Scientist: The target is cell division protein ZapA from Bacillota: MGKKETRVEVEIFGEYYVLKGDEPEEYLRMLAQYVNKKIRQVVTRNPRLGLSKAALLTALNIADELMKLQKEYDELAELLEMDRKAK

The starting minibinder is: NPISNFEIEVDLPPEDLEKVQALVEDANRRSESVTSSREMAAVALELAANIFDAIKDSESLKDAAGLLVLLLLIYVTGFRSGKLVKIKVVEKS

Backbone model:
């Protein structure tokens, strides 16, 4: 019977959402905290920006950060592959 | 790949919720064939932009702003953890 589904209520920039999932509660809360942090950074740097556009810009920033991290990972993997060829 | 399921309860009018649900279901389908982080980020960003466009003239947009970012983050972090993410958006009870 054990509950596999975790349920948390989180506040994201003044609005409440209920997150359910099979991930740990700590992970779900971390996601919300991270989103709040990134939105706040955008709003602070762009105080005239409406909330919905701030959210979209935040999404772009997160996507951009991920793509840069993937590029760094790919570059490291390439270097390790070249190193292995040194017999 | 293991499946990670998420359900997000939101307070949106039925018309807006229906649009969001359709877009998320499409993103779930598209995410199944993604093979790189760049592709996953593109799917998730397009989802966020499409939701924005679908409800940008609605009073609901402020209620969905956090949702756009949360959806993108869930898909991206799940993919990087080696998981297939499935998201369902439902009416808050």
């Amino acid at each position: 019977m054990g509950k596999k589904e975790t349920r948390v209520e989180v506040e994201i920039f003044g609005e409440y959402y209920v997150l359910k999932g099979d991930e740990p509660e700590e992970y779900l809360r971390m996601l919300a905290q991270y989103v709040n942090k990134k939105i706040r950074q955008v709003v602070t740097r762009n105080p005239r920006l409406g909330l919905s556009k701030a959210a979209l810009l935040t999404a772009l920033n997160i996507a951009d950060e991920l793509m840069k991290l993937q590029k760094e990972y790919d570059e490291l993997a390439e270097l390790l592959e070249m190193d292995r060829k040194a017999k | 790949n293991p499946i990670s399921n998420f359900e997000i309860e939101v307070d949106l009018p039925p018309e807006d919720l229906e649009k969001v649900q359709a877009l998320v279901e499409d993103a779930n389908r598209r995410s199944e064939s993604v093979t790189s982080s760049r592709e996953m980020a593109a799917v998730a960003l397009e989802l966020a932009a499409n939701i924005f466009d679908a409800i940008k003239d609605s009073e609901s947009l402020k209620d969905a702003a956090g949702l756009l970012v949360l959806l993108l983050l869930i898909y991206v972090t799940g993919f990087r953890s080696g998981k297939l993410v499935k998201i369902k958006v439902v009416e808050k009870s």

All structures and binding effects here are computed estimates, untested by experiment.

Suppose we change the binder's L to Y at position 67 and K to T at position 92. L67, in helix 3, rests against target Y17 and hydrogen-bonds to it through the backbone, while loop residue K92 forms a salt bridge with target E9. Should we expect an improvement?

Colleague: No, expect a decline. The variant has no reliable modeled pose, so its contacts are unknown. Crowding by tyrosine or loss of the charge pair could be responsible. The starting design remains our template.

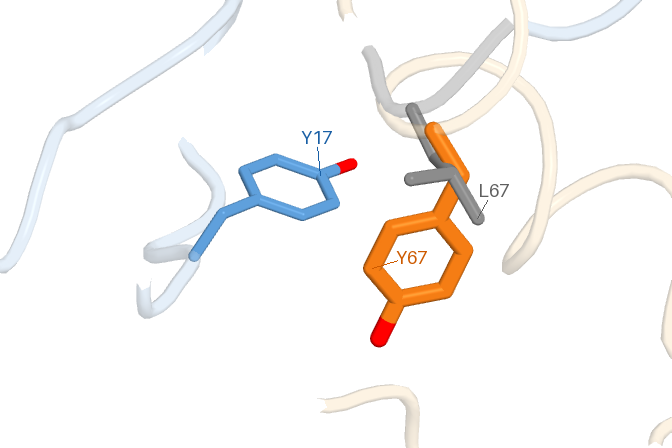
L67Y beside target Y17, with the old side chain gray, the new one orange and target residues blue. Here and below, any dashes link polar atoms that lie close in one sampled model; the text goes by what most predictions agree on, which may be fewer bonds.

Scientist: Binder F6, in strand 1, lies against target E23 and L28. Does F to D at position 6 give stronger binding than the template?

Colleague: No, predicted binding weakens greatly, and the binder cannot be placed with confidence. Aspartate probably fails to cover the nonpolar L28 and brings a negative charge near E23.

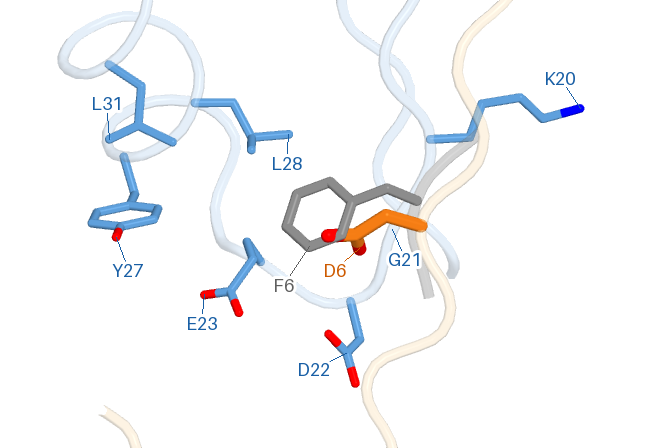
F6D with target residues including E23, Y27, L28 and L31.

Scientist: In a binder loop, K83 makes a salt bridge with target E23. What does K to E at position 83 do to affinity?

Colleague: It lowers the predicted affinity. There is no dependable pose to inspect, but reversing the charge plausibly turns attraction into repulsion.

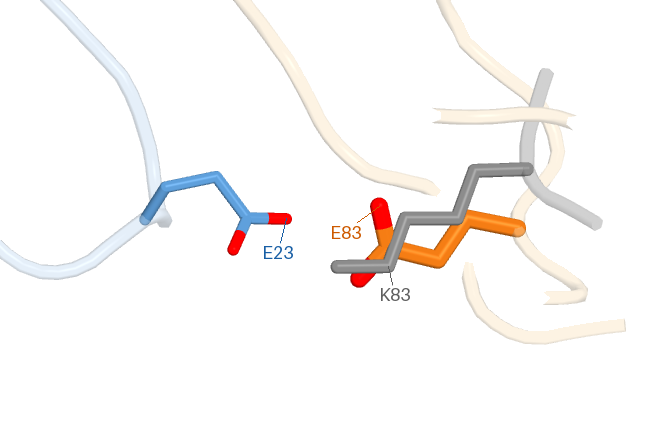
K83E beside target E23.

Scientist: Binder D63, in helix 3, sits near the similarly charged target E15 and makes a backbone hydrogen bond to target Y17. Is it true that D to K at position 63 would impair recognition?

Colleague: Not true; recognition is predicted to improve greatly. K63 keeps the backbone bond and settles against E15. The likely reason is that a long, positive side chain suits this acidic neighbor, which would repel aspartate. This variant becomes the template.

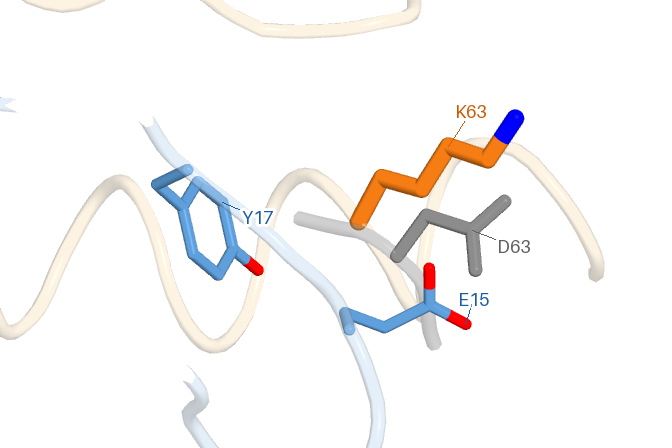
D63K with target E15 and Y17.

Scientist: Take V to I at position 10 together with K to Q at position 63. Binder V10 touches target Y17 from strand 1, and K63 contacts target E15 and Y17. How would you describe the impact?

Colleague: Negative, most likely. Both new residues still reach Y17, but Q63 loses the contact with E15. Giving up the positive charge may be the cost, though the isoleucine could contribute too.

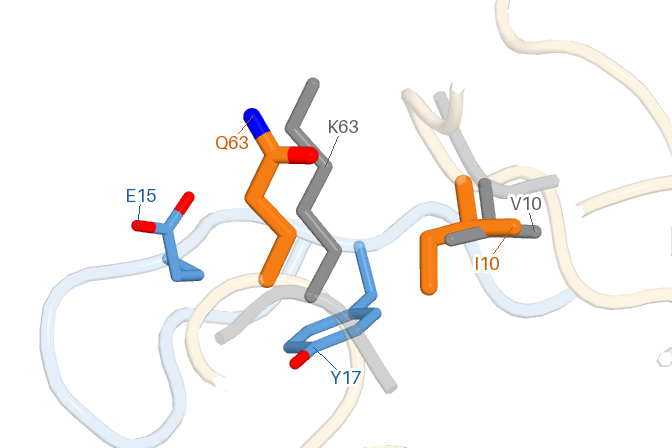
K63Q and V10I with target E15 and Y17.

Scientist: Binder M40, in helix 2, leans on target L66. If we introduce M to R at position 40, should the binder improve?

Colleague: No, expect a decline. R40 finds no lasting partner, and binder S37 loses its hold on target L66 and Q70. A charged group is probably a poor substitute for methionine beside a leucine.

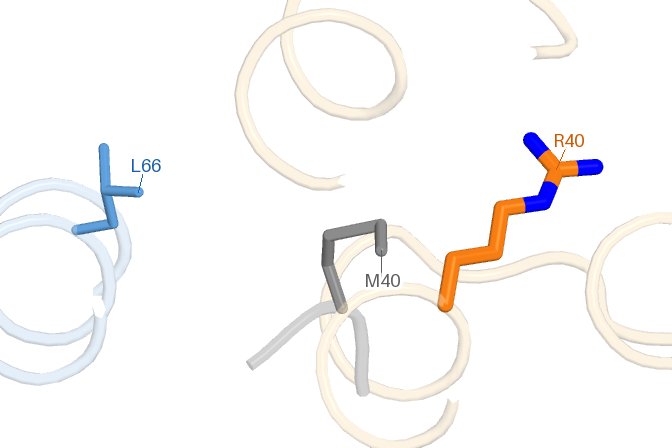
M40R beside target L66.

Scientist: The binder's E9, in strand 1, forms salt bridges with target R7 and K20, and both touches target V18 and pairs with its backbone. Does E to W at position 9 strengthen binding?

Colleague: No, modeled binding weakens. Tryptophan keeps the V18 contacts and lies against R7, but both salt bridges disappear. Its extra surface apparently cannot replace an acid facing two basic residues.

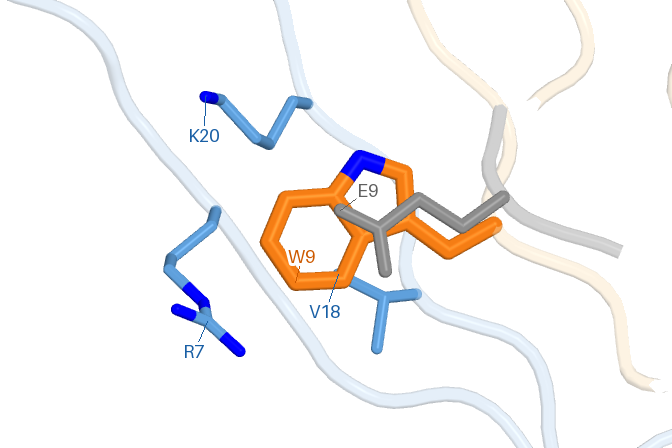
E9W with target R7, V18 and K20.

Scientist: Binder V69, in helix 3, nestles among target V35, I39, A55 and T58. What does V to F at position 69 do to affinity?

Colleague: It sharply lowers the computed affinity. F69 touches the same residues plus target A59, while binder F6 and S37 lose some contacts. The ring is probably too large for this hollow and shifts the binder, so touching more residues need not mean a better fit.

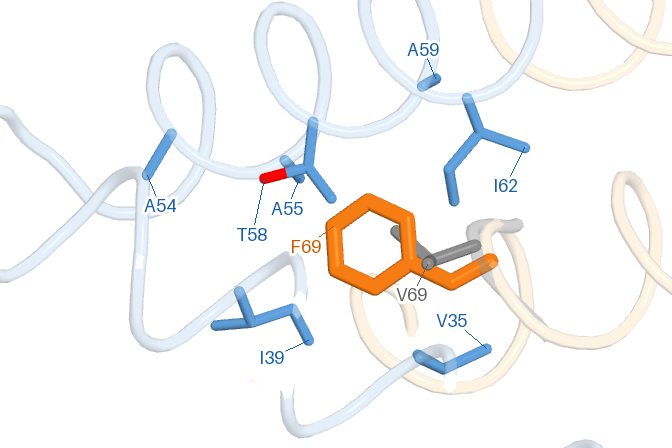
V69F among target residues including V35, I39, A55, T58 and A59.

Scientist: Also in helix 3, binder I74 only grazes target L19 and L31, while V76 meets target I62 and L66. Would I to R at position 74, with V to Y at position 76, impair recognition?

Colleague: Yes, recognition is predicted to suffer. R74 gains a salt bridge with target E23, but Y76 keeps only L66, and binder N5 loses its backbone pairing with target D22. The larger side chains may displace the strand, though neither can be blamed alone.

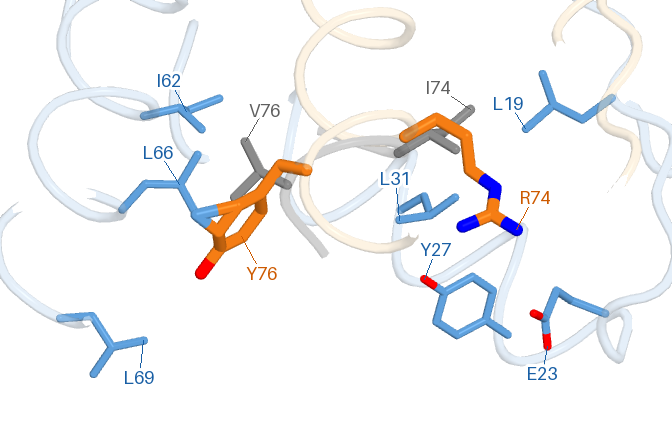
V76Y and I74R with target residues including L19, E23, L31, I62 and L66.

Scientist: Binder S37, in helix 2, touches target L66 and Q70 and hydrogen-bonds to the latter. How would you describe the impact of S to K at position 37?

Colleague: Negative, according to the prediction. K37 still touches Q70, but the hydrogen bond and the L66 contact are gone. Its charge may be unwelcome on this partly nonpolar stretch of target helix.

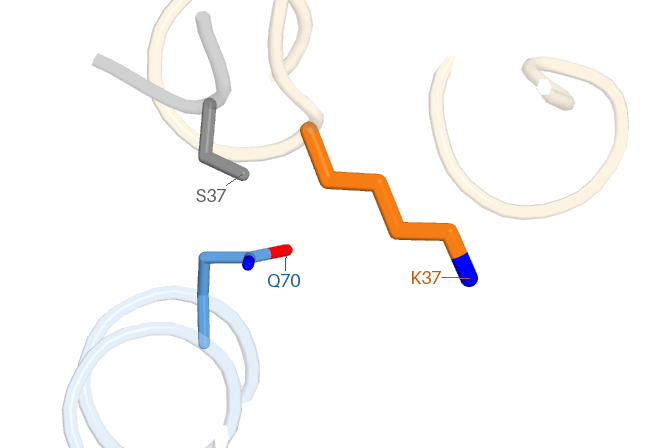
S37K near target Q70, with the old binder laid onto the new pose.

Scientist: Binder K63 lies against target E15, with its backbone bonded to target Y17. If we introduce K to W at position 63, should we expect an improvement?

Colleague: No, expect a steep decline. W63 keeps the backbone bond but leaves E15 for target Y16 and Y17. Along with the aspartate and glutamine variants, this suggests that positive charge matters here. The ring's bulk may add to the penalty.

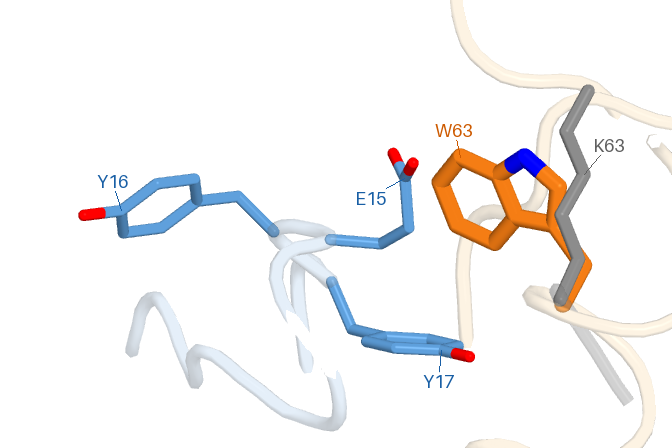
K63W with target E15, Y16 and Y17.

Scientist: Binder A41, in helix 2, contacts target M67. Does A to T at position 41 bring stronger binding?

Colleague: No, predicted binding roughly matches the template. T41 reaches target A63 as well as M67. The site seems to tolerate a slightly larger residue without rewarding it, so alanine stays.

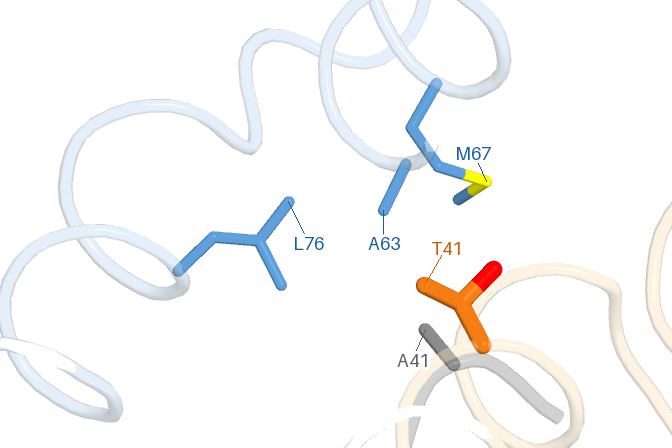
A41T with target A63, M67 and L76, the old binder overlaid on the new pose.

Scientist: In the same helix, binder R38 has no consistent contact with the target. What does R to M at position 38 do to affinity?

Colleague: It lowers the expected affinity, even though M38 now touches target M67. Binder F6 and S37 lose some contacts, but they also do so in the neutral A41T variant, so the contacts don't explain this result.

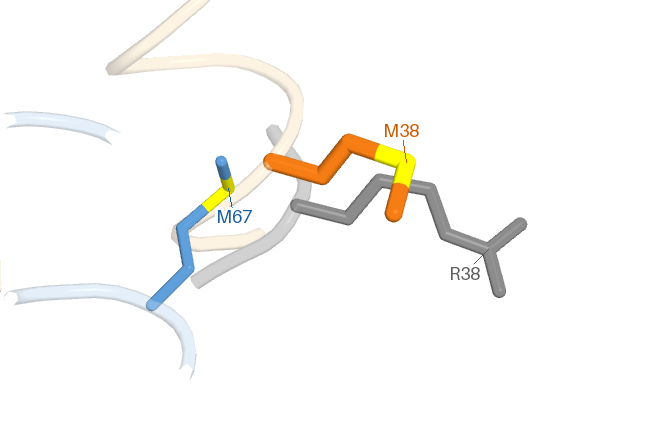
R38M beside target M67.

Scientist: In this template, binder F6 rests against target E23, Y27, L28 and L31. Suppose I say that F to E at position 6 would impair recognition. True?

Colleague: True, and the predicted loss is large. E6 touches target G21 and E23 and hydrogen-bonds to the backbone of target D22 and E23, but it abandons Y27, L28 and L31. Lost nonpolar packing and repulsion from E23 probably outweigh the new bonds, in keeping with the aspartate result.

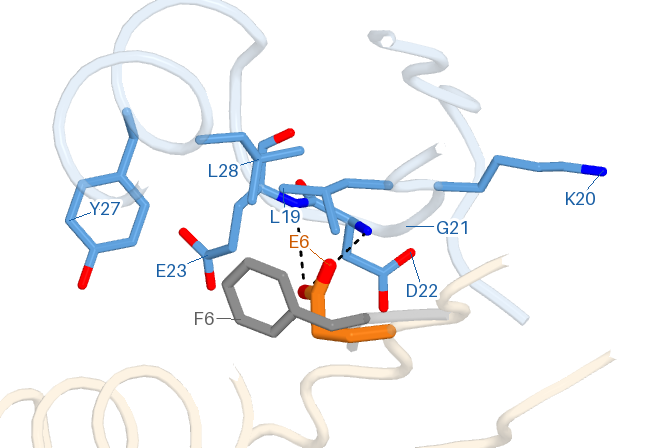
F6E with target residues including G21, D22, E23, Y27 and L28.

Scientist: Back to binder S37, with its contact to target L66 and hydrogen bond to target Q70. What impact would S to M at position 37 have?

Colleague: A positive one, most likely. M37 gives up the hydrogen bond and lies along target M67 and Q70. Lysine is also long and flexible yet fares worse here, so the benefit plausibly comes from reach without charge. The mutation joins the template.

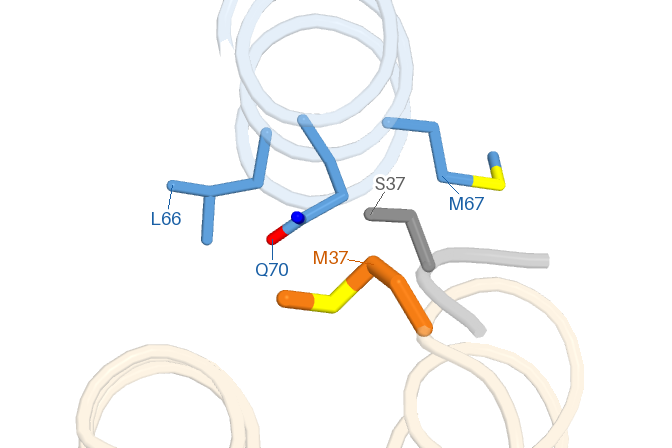
S37M with target L66, M67 and Q70.

Scientist: Binder R80, in helix 3, now touches target Y73. If we introduce R to A at position 80, should the binder improve?

Colleague: No, expect no meaningful change. A80 makes no persistent contact with the target, which suggests that the contact with Y73 contributes little. The template keeps arginine.

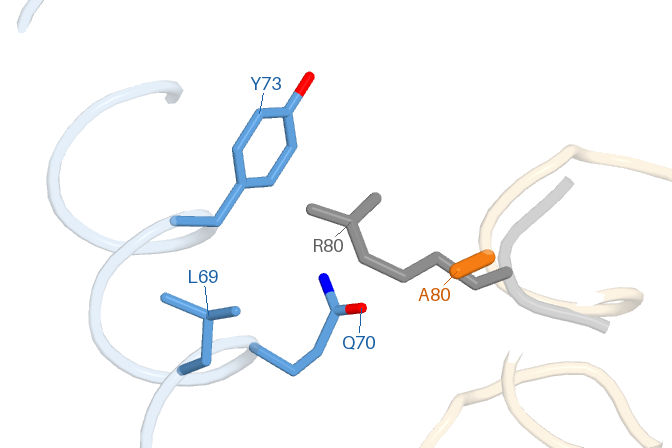
R80A with target L69, Q70 and Y73.

Scientist: Binder F52, in helix 2, sits against target S52, K53 and L56. Does F to L at position 52 give stronger binding than the template?

Colleague: Yes, stronger binding is predicted. Of those partners L52 keeps only S52, while binder I8 gains a contact with target Y17. A smaller side chain may let the binder seat more comfortably, but the contacts offer no clear explanation. This mutation is carried forward.

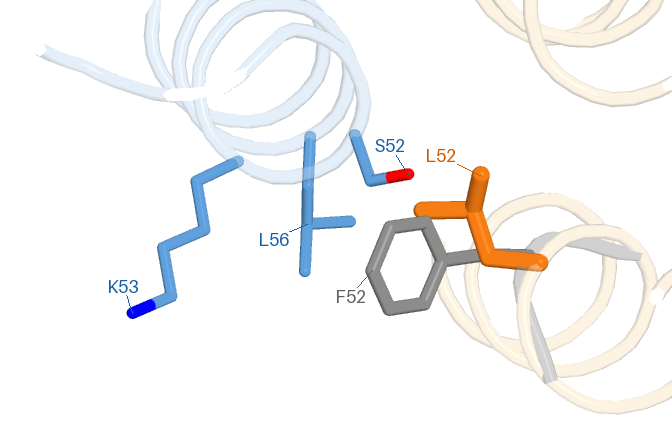
F52L with target S52, K53 and L56.

Scientist: On the updated template, binder F6 contacts target E23 and L28. What does F to E at position 6 do to affinity in this setting?

Colleague: It lowers the modeled affinity. E6 touches target G21 and bonds to the backbone of target D22, but it loses L28 and sits close to the negative E23. The same mismatch seems to persist despite the mutations elsewhere.

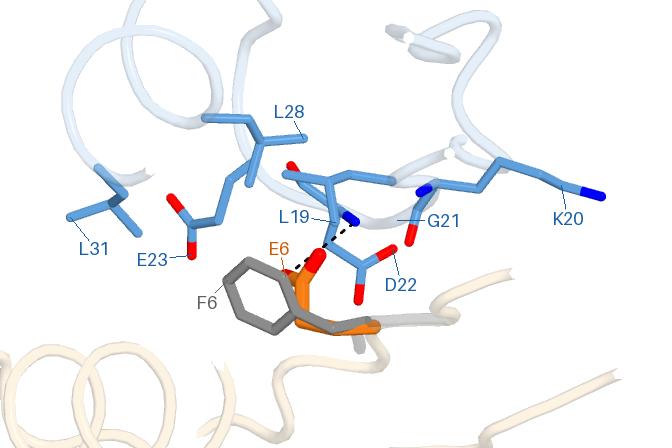
F6E with target residues including G21, D22, E23 and L28.

Scientist: In helix 3, binder A65 touches target F13 and L51, and binder L68 touches target A55. Would A to V at position 65, with L to V at position 68, impair recognition?

Colleague: No, recognition is predicted to improve. V65 contacts target I39, L51 and A55, while V68 only brushes A55. Binder L52 also gains contacts with target A55 and L56. Enlarging one side chain and trimming another may even out the fit, though their separate effects are unknown. Both are kept.

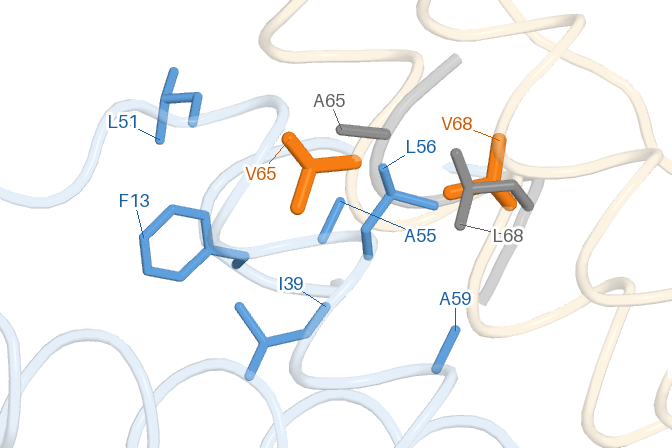
A65V and L68V with target residues including F13, I39, L51 and A55.

Scientist: Which design comes out best overall?

Colleague: The one carrying D63K, S37M, F52L, A65V and L68V. It is predicted to bind far better than the start, with a confidently modeled interface. Its sequence is: NPISNFEIEVDLPPEDLEKVQALVEDANRRSESVTSMREMAAVALELAANILDAIKDSESLKKAVGLVVLLLLIYVTGFRSGKLVKIKVVEKS

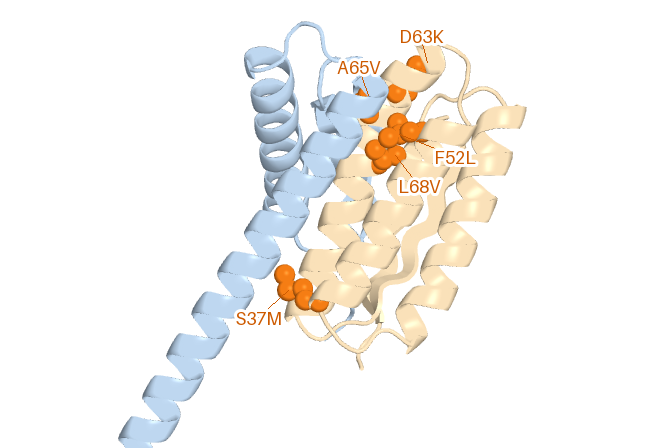
The whole final complex, with the target pale blue, the binder pale orange and side chains that differ from the start as orange spheres.

Scientist: So what does this target want from a binder?

Colleague: The predictions favor a nonpolar face sized to fit the target's helices. Binder V65, V69, L70, L72 and L73 form its center, joined by L45 and L52 from helix 2, although several of these are never varied. Valine is preferred to phenylalanine at 69, leucine to phenylalanine at 52, and valines at 65 and 68 are favored as a pair. Near target L66, M67 and Q70, methionine suits binder positions 37 and 40.

They also favor a binder strand that pairs with the backbone of target V18, K20 and D22, with phenylalanine at binder position 6 covering target L28. The surrounding charges are best matched by lysine at binder position 63 for target E15, lysine at 83 for target E23, and glutamate at 9 for target R7 and K20.

On the binder, the predictions argue against acids at 6, 63 and 83, positive charges at 37 and 40, and bulky rings at 9, 63 and 69, even where these make new contacts.